# Designing a minibinder against a dienelactone hydrolase domain

The target is a bacterial dienelactone hydrolase domain-containing protein.

Target sequence: MERDVPIVSGASAPSGTETFAVQWVNVVTPGEGTMLAAVARPSGAGPFPSVLLLHGSHGFAQEYVQLAQELAEGGLLAIAACWFQGGRGAGVRFITPIGCPEAPPMPEASSPEAMRTVDSLVQAARTLTGARPDRIGLFGHSRGGGAALTYSLQGGNVQAVVLNSTGYPTELSDLVSQAKAPMLMLHGTADSPDDGGSAATHVQMARDFEARLREGGKPVQAVYYEGGRHNSIFASLTQRHDEVQQILTFFHRYLHL

Starting binder, the first working design: MRKYFRRMELEEYKVEIDGDTYYIVFKFYYYYDDDGNNFVNIPIIIADEDDNILSIKPIVIFL

Predicted starting complex, target first:
């Protein structure tokens, strides 16, 4: 099926981010709103593998832009995108929000709407100056992890997927046979609804999904952080540091830096 | 002058006032610029127990 090609154009930096070492862009696909995104570029000539970062239900935030910058220091062309407007729910206190009022409303992570949105951002990432269009990874936190996972399981053309504090409802197990991209799972053992998680983000759901991937012979790596909570990537200096190293090592391996 | 992210730190304090729970969150964002100058930006976030944000107060310290 032929899809509309997204248009990527320059955007003004959001208030409080004017001097961040990123390029601000809008990604526009007809019928899908306008998605503000920050592009962090490695030094050097490229071309570079790319990583698309998908935020959780708490919304787009400086923390995702900072993660994009950390990945760019490691040689990845990183895009943190506001893939839906207006984060909600527990865990908002762990982020500094960035408003993106023209983005689409928050979808269910596995919905056709979410899959169209993620696909638009993936296609936009391929068009960025300096990008290797055949080497794209996904990073998703929480709801963004659900979207990244679903996109990959449904045959999305991405080469590596990182799932942070992601929900693994049992019906996803039916799609495991379709998994092709290697996956890195990053999860706190104390993930719960109390700090922005859900029943599906409980660590046992992650362990069960990992086991299903291994039983199916699918490439998976998992790191479980003892005592880690749903948003510990944004709240624990030690866990953040280790997660960044795990993410860089994983993407270097599978995106062929 | 562009700013490059170095690291972040977070301190959270749970406070009860007249039976209501609040969170006071200090985030420390460390940056450097093209000239090698270092900065810390400290947004102070106050939220209730349902994570309604009541206040965000930025503080910038040049190091």
């Amino acid at each position: 099926m032929e899809r509309d090609v997204p248009i990527v154009s320059g955007a003004s930096a959001p208030s409080g981010t004017e001097t961040f070492a990123v390029q601000w862009v809008n990604v526009v696909t007809p019928g899908e709103g306008t998605m503000l995104a920050a592009v962090a570029r490695p030094s050097g000539a490229g071309p570079f593998p790319s990583v698309l970062l998908l935020h959780g239900s708490h919304g787009f935030a400086q923390e995702y832009v900072q993660l994009a910058q950390e990945l760019a220091e490691g040689g990845l062309l990183a895009i943190a995108a506001c893939w839906f407007q207006g984060g909600r729910g527990a865990g908002v206190r762990f982020i500094t929000p960035i408003g993106c009022p023209e983005a689409p409303p928050m979808p269910e992570a596995s919905s056709p709407e979410a899959m169209r949105t993620v696909d638009s951002l993936v296609q936009a990432a391929r068009t960025l100056t300096g990008a290797r269009p055949d080497r794209i990874g996904l990073f998703g936190h929480s709801r963004g992890g659900g979207a990244a996972l679903t996109y990959s399981l449904q045959g999305g053309n991405v080469q590596a997927v990182v799932l942070n504090s992601t929900g693994y409802p049992t019906e996803l197990s039916d799609l495991v046979s379709q998994a092709k991209a290697p996956m890195l799972m990053l999860h706190g053992t104390a993930d719960s609804p109390d700090d922005g998680g859900s029943a599906a983000t409980h660590v046992q759901m992650a362990r069960d999904f990992e086991a299903r991937l291994r039983e199916g012979g699918k490439p998976v790596q998992a790191v479980y952080y003892e005592g880690g909570r749903h948003n510990s990537i944004f709240a624990s200096l030690t866990q953040r540091h280790d997660e960044v190293q795990q993410i860089l090592t994983f993407f270097h391996r599978y995106l062929h830096l | 002058m562009r700013k490059y992210f170095r690291r972040m730190e977070l301190e959270e304090y749970k406070v009860e006032i007249d039976g209501d729970t609040y969170y006071i969150v200090f985030k420390f964002y460390y940056y450097y610029d093209d000239d090698g100058n270092n900065f810390v930006n400290i947004p102070i976030i106050i939220a209730d127990e349902d994570d309604n944000i009541l206040s965000i107060k930025p503080i910038v310290i040049f190091l």

All structures here are modelled, and whether a swap strengthens, weakens or preserves binding was likewise judged by computation, not measured.

## The N-terminal loop and strand 1

The first mutant is K3L + L10Y, and it is predicted to be an improved binder. Both swaps are carried forward. Position 3 lies in the binder's N-terminal loop, where K3 pairs backbone to backbone with target residues T19 and A21 and rests its side chain on T19. L3 keeps all of this, and its backbone gains a hydrogen bond to target Q69. On strand 1, L10 touches target A235, while Y10 reaches both A235 and F94. Tyrosine's larger, aromatic side chain probably suits this greasy patch better, though the two swaps were not tested apart.

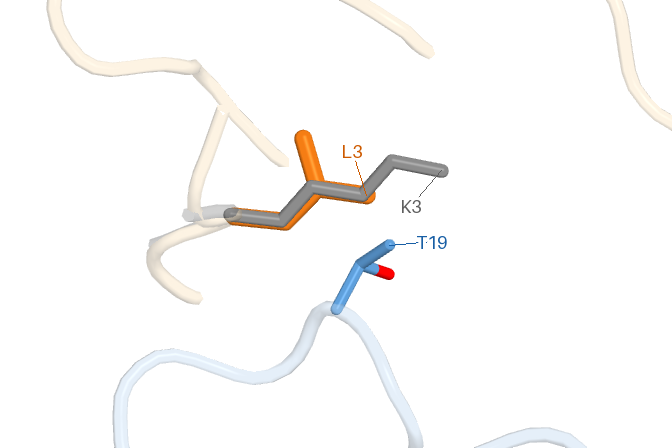
K3L at the binder's N-terminal loop, with the old side chain in gray, the new one in orange and target residue T19 in blue. Throughout, dashed lines are the polar contacts of just the one model drawn; a bond that most other predictions lack is treated as absent in the text.

The next mutant, M8N + I53M, appears in the model to enhance binding to the target, so it becomes the working design. M8, on strand 1, leans on target E63 and F234. N8 instead hydrogen-bonds to Q66 and lies against R240. On strand 4, I53 covers target V92 and R93, whereas M53 covers V92 and P97. Nearby, D51 now touches G91 and I56 touches T96, while the backbone bond from L3 to Q69 disappears. A plausible reading is that polar asparagine is a better match than methionine for the polar Q66 and R240, but M53 may share the credit.

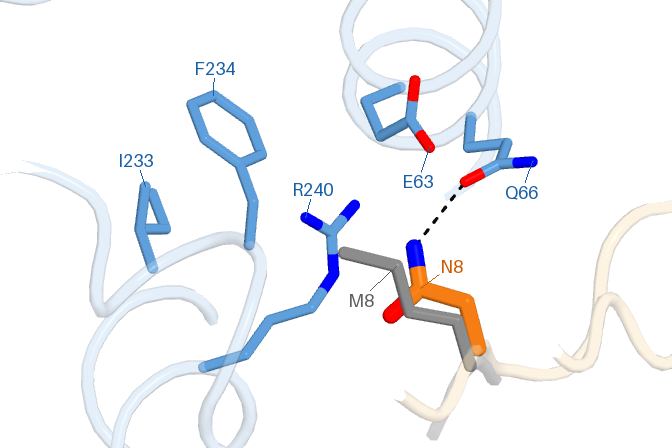
M8N on strand 1, beside target residues E63, Q66, I233, F234 and R240.

A further change is made to the working design: L3V + E12Q. The predicted outcome for binding is a steep decline, and neither swap is kept. V3 preserves the backbone pairing with T19 and A21 and the contact with T19, and it adds F20. R2 also gains hydrogen bonds from its side chain to the backbones of F20 and V22. The clearest loss is on strand 1, where E12 forms a salt bridge with target R93. Q12 still touches R93 and hydrogen-bonds to it, but glutamine carries no charge. That missing charge is the likeliest cost, although V3 cannot be cleared of blame.

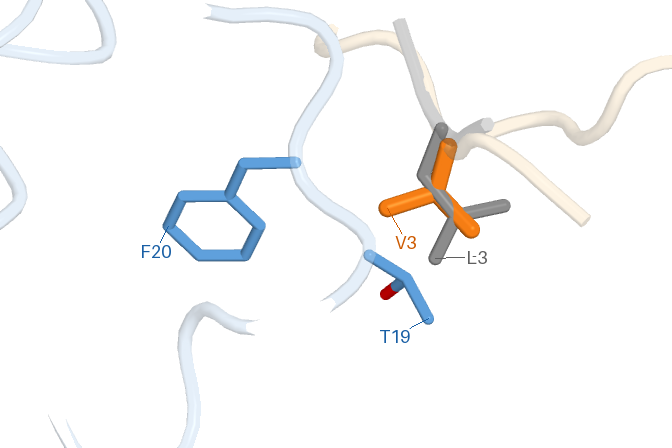
L3V in the N-terminal loop, beside target residues T19 and F20.

## Strands 1 and 2 over the target's helices

Next comes F5P + Y29F, and the computed call is that it greatly reduces binding. The working design stays as it was. F5, on strand 1, spreads over target Q66, Q69 and E70; P5 keeps only Q69. On strand 2, Y29 packs against E63, Q66 and T96 and hydrogen-bonds to E63 and T96. F29 retains the packing and adds Q62, but both hydrogen bonds go, as expected when the hydroxyl is removed. Contacts from N8 to R240, E9 to L237 and D51 to G91 are lost as well. L3's backbone bond to Q69 returns and K27 touches F94 and I95, but these gains do not rescue the prediction.

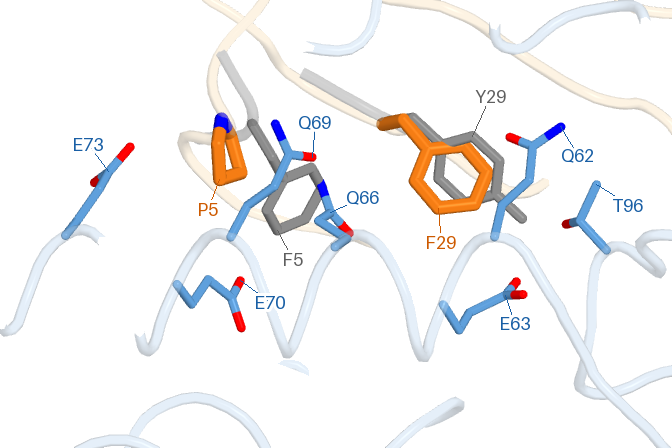
F5P + Y29F on strands 1 and 2, beside target residues Q62, E63, Q66, Q69, E70, E73 and T96.

The mutant E9H + Y23E is predicted to be a badly impaired binder, and it is set aside. E9, on strand 1, rests on target L237, and H9 does the same. On strand 2, Y23 lies against target R93, and E23 replaces that packing with a salt bridge. On paper this looks like a fair trade, so the contacts alone do not explain the size of the drop. One inference is that the aromatic ring of Y23 matters more here than another negative charge.

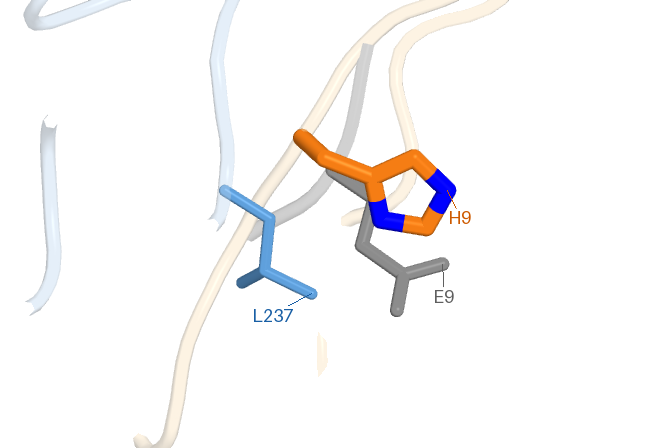
E9H on strand 1, beside target residue L237.

What is modelled next is M1W + Y32K, and it appears to impair binding severely. The working design is unchanged. M1, at the very start of the chain, only grazes target T19, while Y32, at the far end of strand 2, hydrogen-bonds to target E73. A lysine might be expected to suit the negative charge of E73. However, the prediction no longer settles on a reliable placement for the binder, so there are no new contacts to read and the cause stays open.

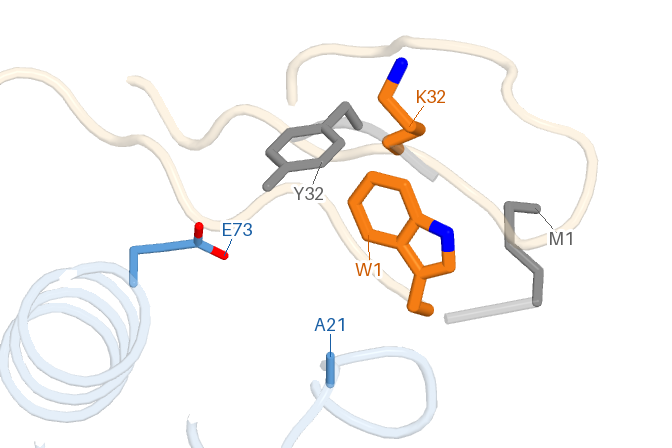
M1W + Y32K, laid onto the earlier design's pose, with target residues A21 and E73.

## Strand 4 and the glycine-rich loop

A change is made at both ends of strand 4: D50N + I56E. The predicted outcome for binding is essentially no change, and the working design is retained. D50, in the loop leading into the strand, sits at the fringe of target G89, and N50 makes no lasting contact. I56 touches target T96, and E56 lets go of it. Meanwhile K27 gains side-chain hydrogen bonds to the backbones of R93 and I95 and touches F94, while Y29 no longer packs on E63. Both swapped residues are probably too marginal to matter much.

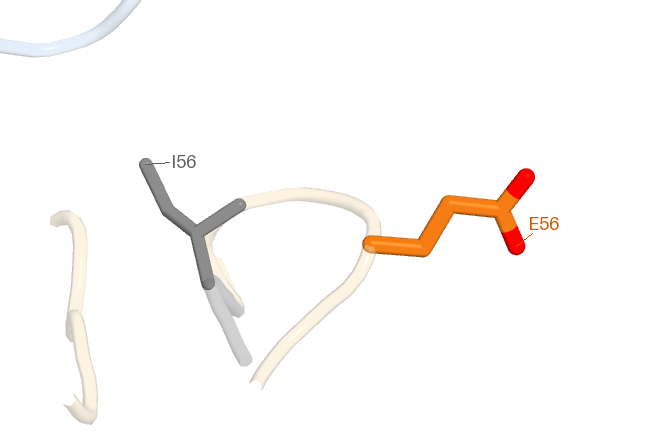
I56E on strand 4, with the old binder laid onto the new pose; no target residue is close enough to be drawn.

The next mutant is Y23D + D51Q, and the computed call is a large loss of binding. Neither swap is adopted. D23 still lies against target R93. The greater change is on strand 4, where D51 touches G89 and G91, hydrogen-bonds to the backbone of G91 and forms a salt bridge with R93. Q51 keeps none of these and touches A90 instead. Binder K14 also ends up near R93, positive beside positive. Uncharged glutamine cannot replace the salt bridge, which probably accounts for part of the decline, with the loss of Y23's ring a second candidate.

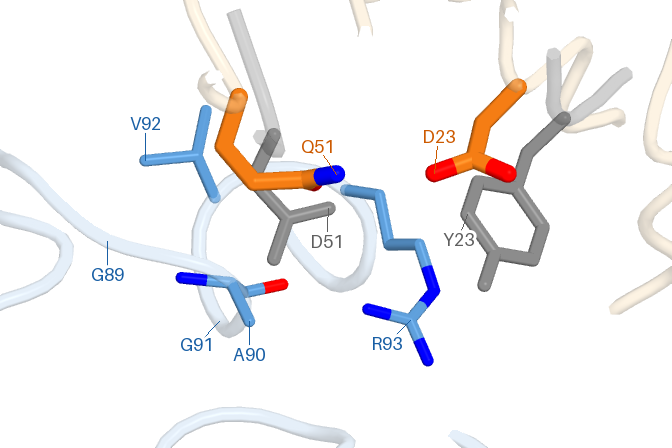
Y23D + D51Q, beside target residues G89, A90, G91, V92 and R93.

## The N-terminal loop again, with strand 3

The mutant L3A + I45A is predicted to be an improved binder, and both swaps join the working design. A3 keeps the backbone pairing with target T19 and A21 and still touches T19. I45, on strand 3, rests on target R93, and A45 touches nothing steadily. Around them, N8 gains a hydrogen bond to R240. K27 gives up its salt bridge with E63 and its bond to the backbone of F94, and bonds to the backbones of R93 and I95 instead. M53 loses P97. This is an exchange of contacts, not a clear gain, so it does not fully explain the result. It does suggest that neither position needs a bulky side chain.

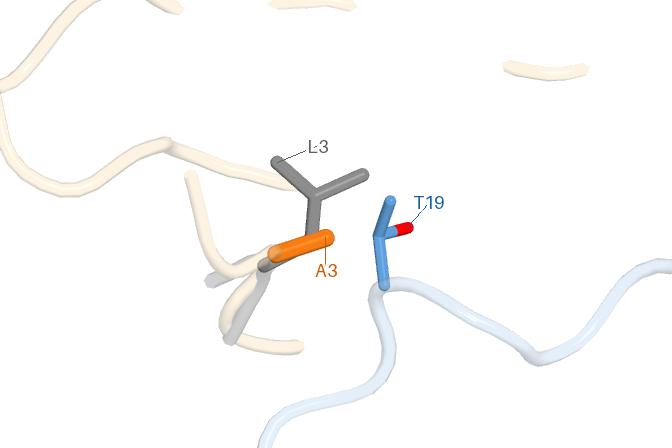
L3A in the N-terminal loop, beside target residue T19.

What is modelled next is A3V + F5P, and it appears to impair binding, plainly though not drastically. The working design stands. V3 keeps the pairing, adds contact with target F20 and makes a backbone bond to Q69. P5 holds on to Q66 and Q69 but loses E70. R7 reaches L237, Y31 hydrogen-bonds to Q66 and Y32 to E73, yet N8 loses R240 altogether and Y29 no longer packs on Q66. The loss of the large aromatic side chain at position 5 is a reasonable suspect, though V3 changed at the same time.

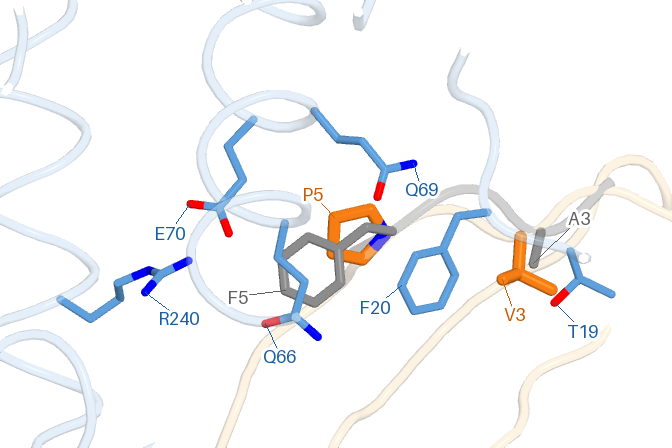
A3V + F5P, beside target residues T19, F20, Q66, Q69, E70 and R240.

A change is made to the binder at R2Y + Y23L. The predicted outcome is a severe decline, and the swaps are dropped. R2 touches target A21, and so does Y2. L23, by contrast, hardly meets R93, where Y23 had packed against it. N8 also loses its hydrogen bond to R240, and D51 its contact with A90. Leucine is greasy but not aromatic, so the result fits the idea that position 23 needs its ring, while leaving R2Y a possible contributor.

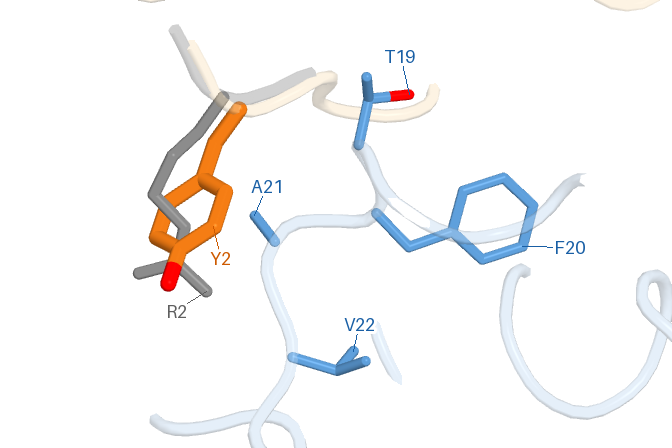
R2Y in the N-terminal loop, beside target residues T19, F20, A21 and V22.

## F5 and the acidic turn into strand 4

Next is F5I + D51N, and the computed call is that it sharply reduces binding. The working design does not change. F5 covers target Q66, Q69 and E70, while D51 touches A90 and G91, bonds to the backbone of G91 and pairs its charge with R93. With both replaced, no trustworthy placement emerges, so individual contacts cannot be compared. Asparagine is close to aspartate in size but uncharged, which makes the lost charge a likely part of the problem.

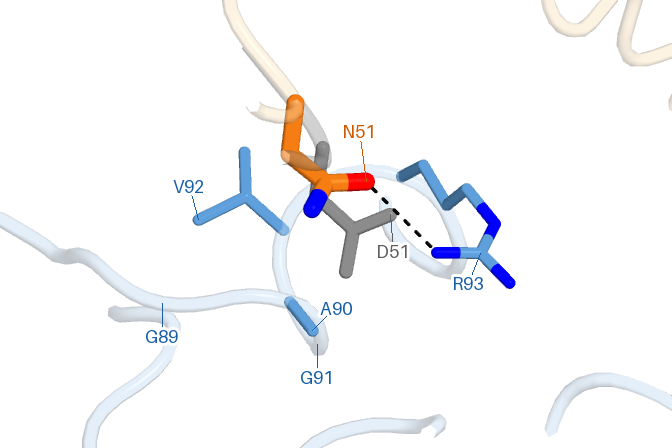
D51N on strand 4, beside target residues G89, A90, G91, V92 and R93.

The mutant F5H + D50S is predicted to be an impaired binder, by a plain margin, and it is not carried forward. H5 keeps contact with target Q66, Q69 and E70 and even adds a hydrogen bond to E70. D50 only brushes G89 and A90, and S50 loses them. Elsewhere A3's backbone bonds to Q69, Y31 bonds to Q66 and Y32 to E73, but N8 lets go of R240 and E9 of L237. Since position 5 itself looks well occupied, the cost may lie in those lost neighbors.

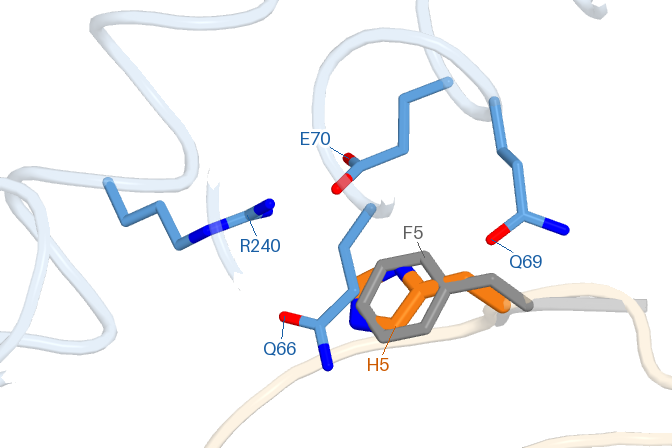
F5H on strand 1, beside target residues Q66, Q69, E70 and R240.

## The middle of strand 2

What is modelled here is K27A + Y29D, and it appears to impair binding heavily. Both original residues stay. K27 hydrogen-bonds to the backbones of target R93 and I95 and packs on I95. Y29 packs on Q62, E63, Q66 and T96 and hydrogen-bonds to E63 and T96. The mutant has no dependable placement, so its contacts cannot be read. Alanine cannot make the lysine's side-chain hydrogen bonds, and aspartate would bring a negative charge towards E63; either could plausibly hurt.

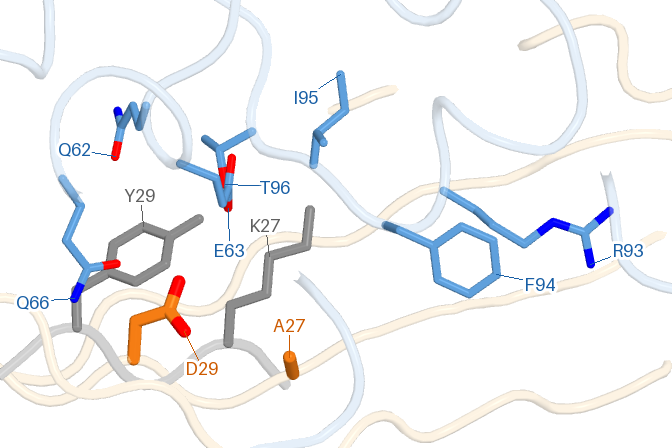
K27A + Y29D on strand 2, beside target residues Q62, E63, Q66, R93, F94, I95 and T96.

A change is made to the binder at V25W + A47Q. The predicted outcome for binding is a marked decline, and the working design is kept. V25, on strand 2, packs on target R93, and A47, on strand 3, comes just within reach of the same residue. Again the model finds no reliable pose. Both replacements are larger, so crowding is a fair guess, but no contacts are available to confirm it.

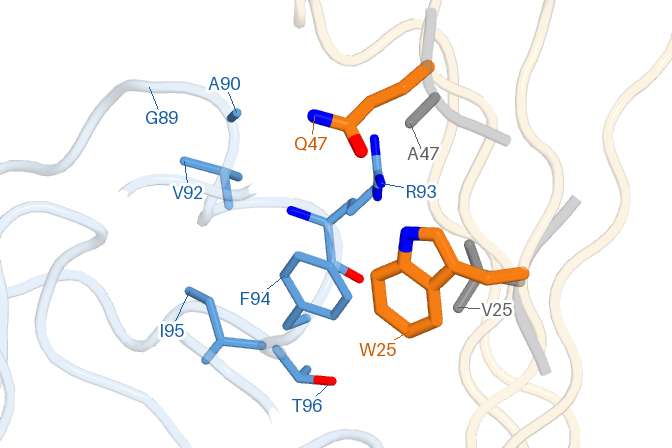
V25W + A47Q, beside target residues G89, A90, V92, R93, F94, I95 and T96.

## Strand 1 beside F234 and R240

The mutant N8H + Y10H is computed to reduce binding greatly, and it is rejected. N8 hydrogen-bonds to target Q66 and R240 and packs on R240. H8 keeps Q66, turns to F234 and its backbone, and loses R240. H10 still touches F94 and A235, as Y10 does. E12 packs on R93, Y31 bonds to Q66 and D51 touches G89, none of which offsets the predicted loss. The missing R240 contacts are the visible change, but they seem a thin explanation for so large a drop.

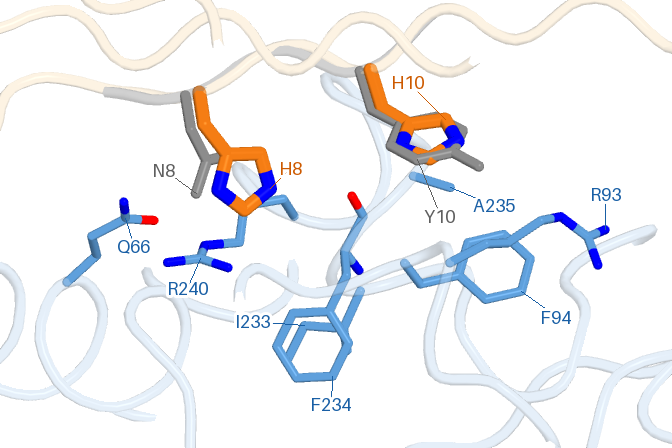
N8H + Y10H on strand 1, beside target residues Q66, R93, F94, I233, F234, A235 and R240.

The overall best is therefore the working design that carries K3A, M8N, L10Y, I45A and I53M relative to the start. It is predicted to bind far better than the starting design.

Final design: MRAYFRRNEYEEYKVEIDGDTYYIVFKFYYYYDDDGNNFVNIPIAIADEDDNMLSIKPIVIFL

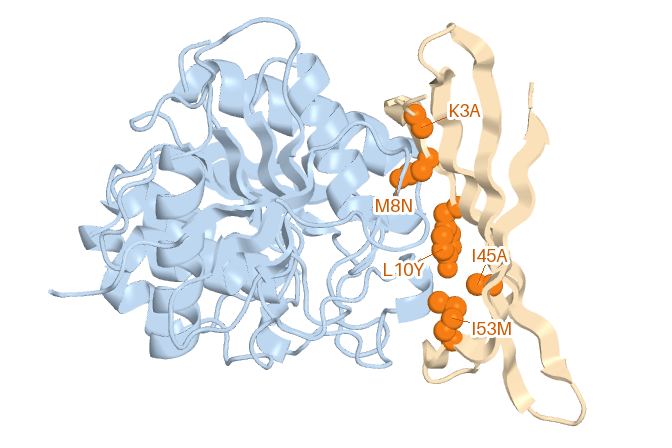
The whole final complex, with the target in pale blue, the binder in pale orange and the side chains that differ from the start as orange spheres.

## What this target wants from a binder

The predictions favor a binder that answers R93 with negative charge. E12 and D51 both form salt bridges with it, and every mutant that neutralizes either one falls sharply, though always alongside another swap. Extra acid is no substitute for a ring at position 23: glutamate, aspartate and leucine there all accompany large predicted losses, so tyrosine is the safer choice.

Over the target's helices, the predictions favor phenylalanine at position 5, since proline, isoleucine and histidine all appear in weaker mutants. They favor tyrosine at 29, which can both pack and hydrogen-bond, and lysine at 27, which reaches the backbones of R93 and I95. Asparagine at 8 and tyrosine at 10 suit the Q66, R240, F94 and A235 region; histidine at both together is best avoided.

Position 3 works mainly through its backbone. Leucine and then alanine appear in improved designs, while valine appears in two weakened ones, never alone. Small residues look acceptable at 45 and 47, and valine at 25 is better left in place than enlarged to tryptophan, with the caveat that V25W and A47Q were only tried together. Positions 50 and 56 seem the most forgiving, at least for D50N and I56E, and are the likeliest places to make changes for other reasons.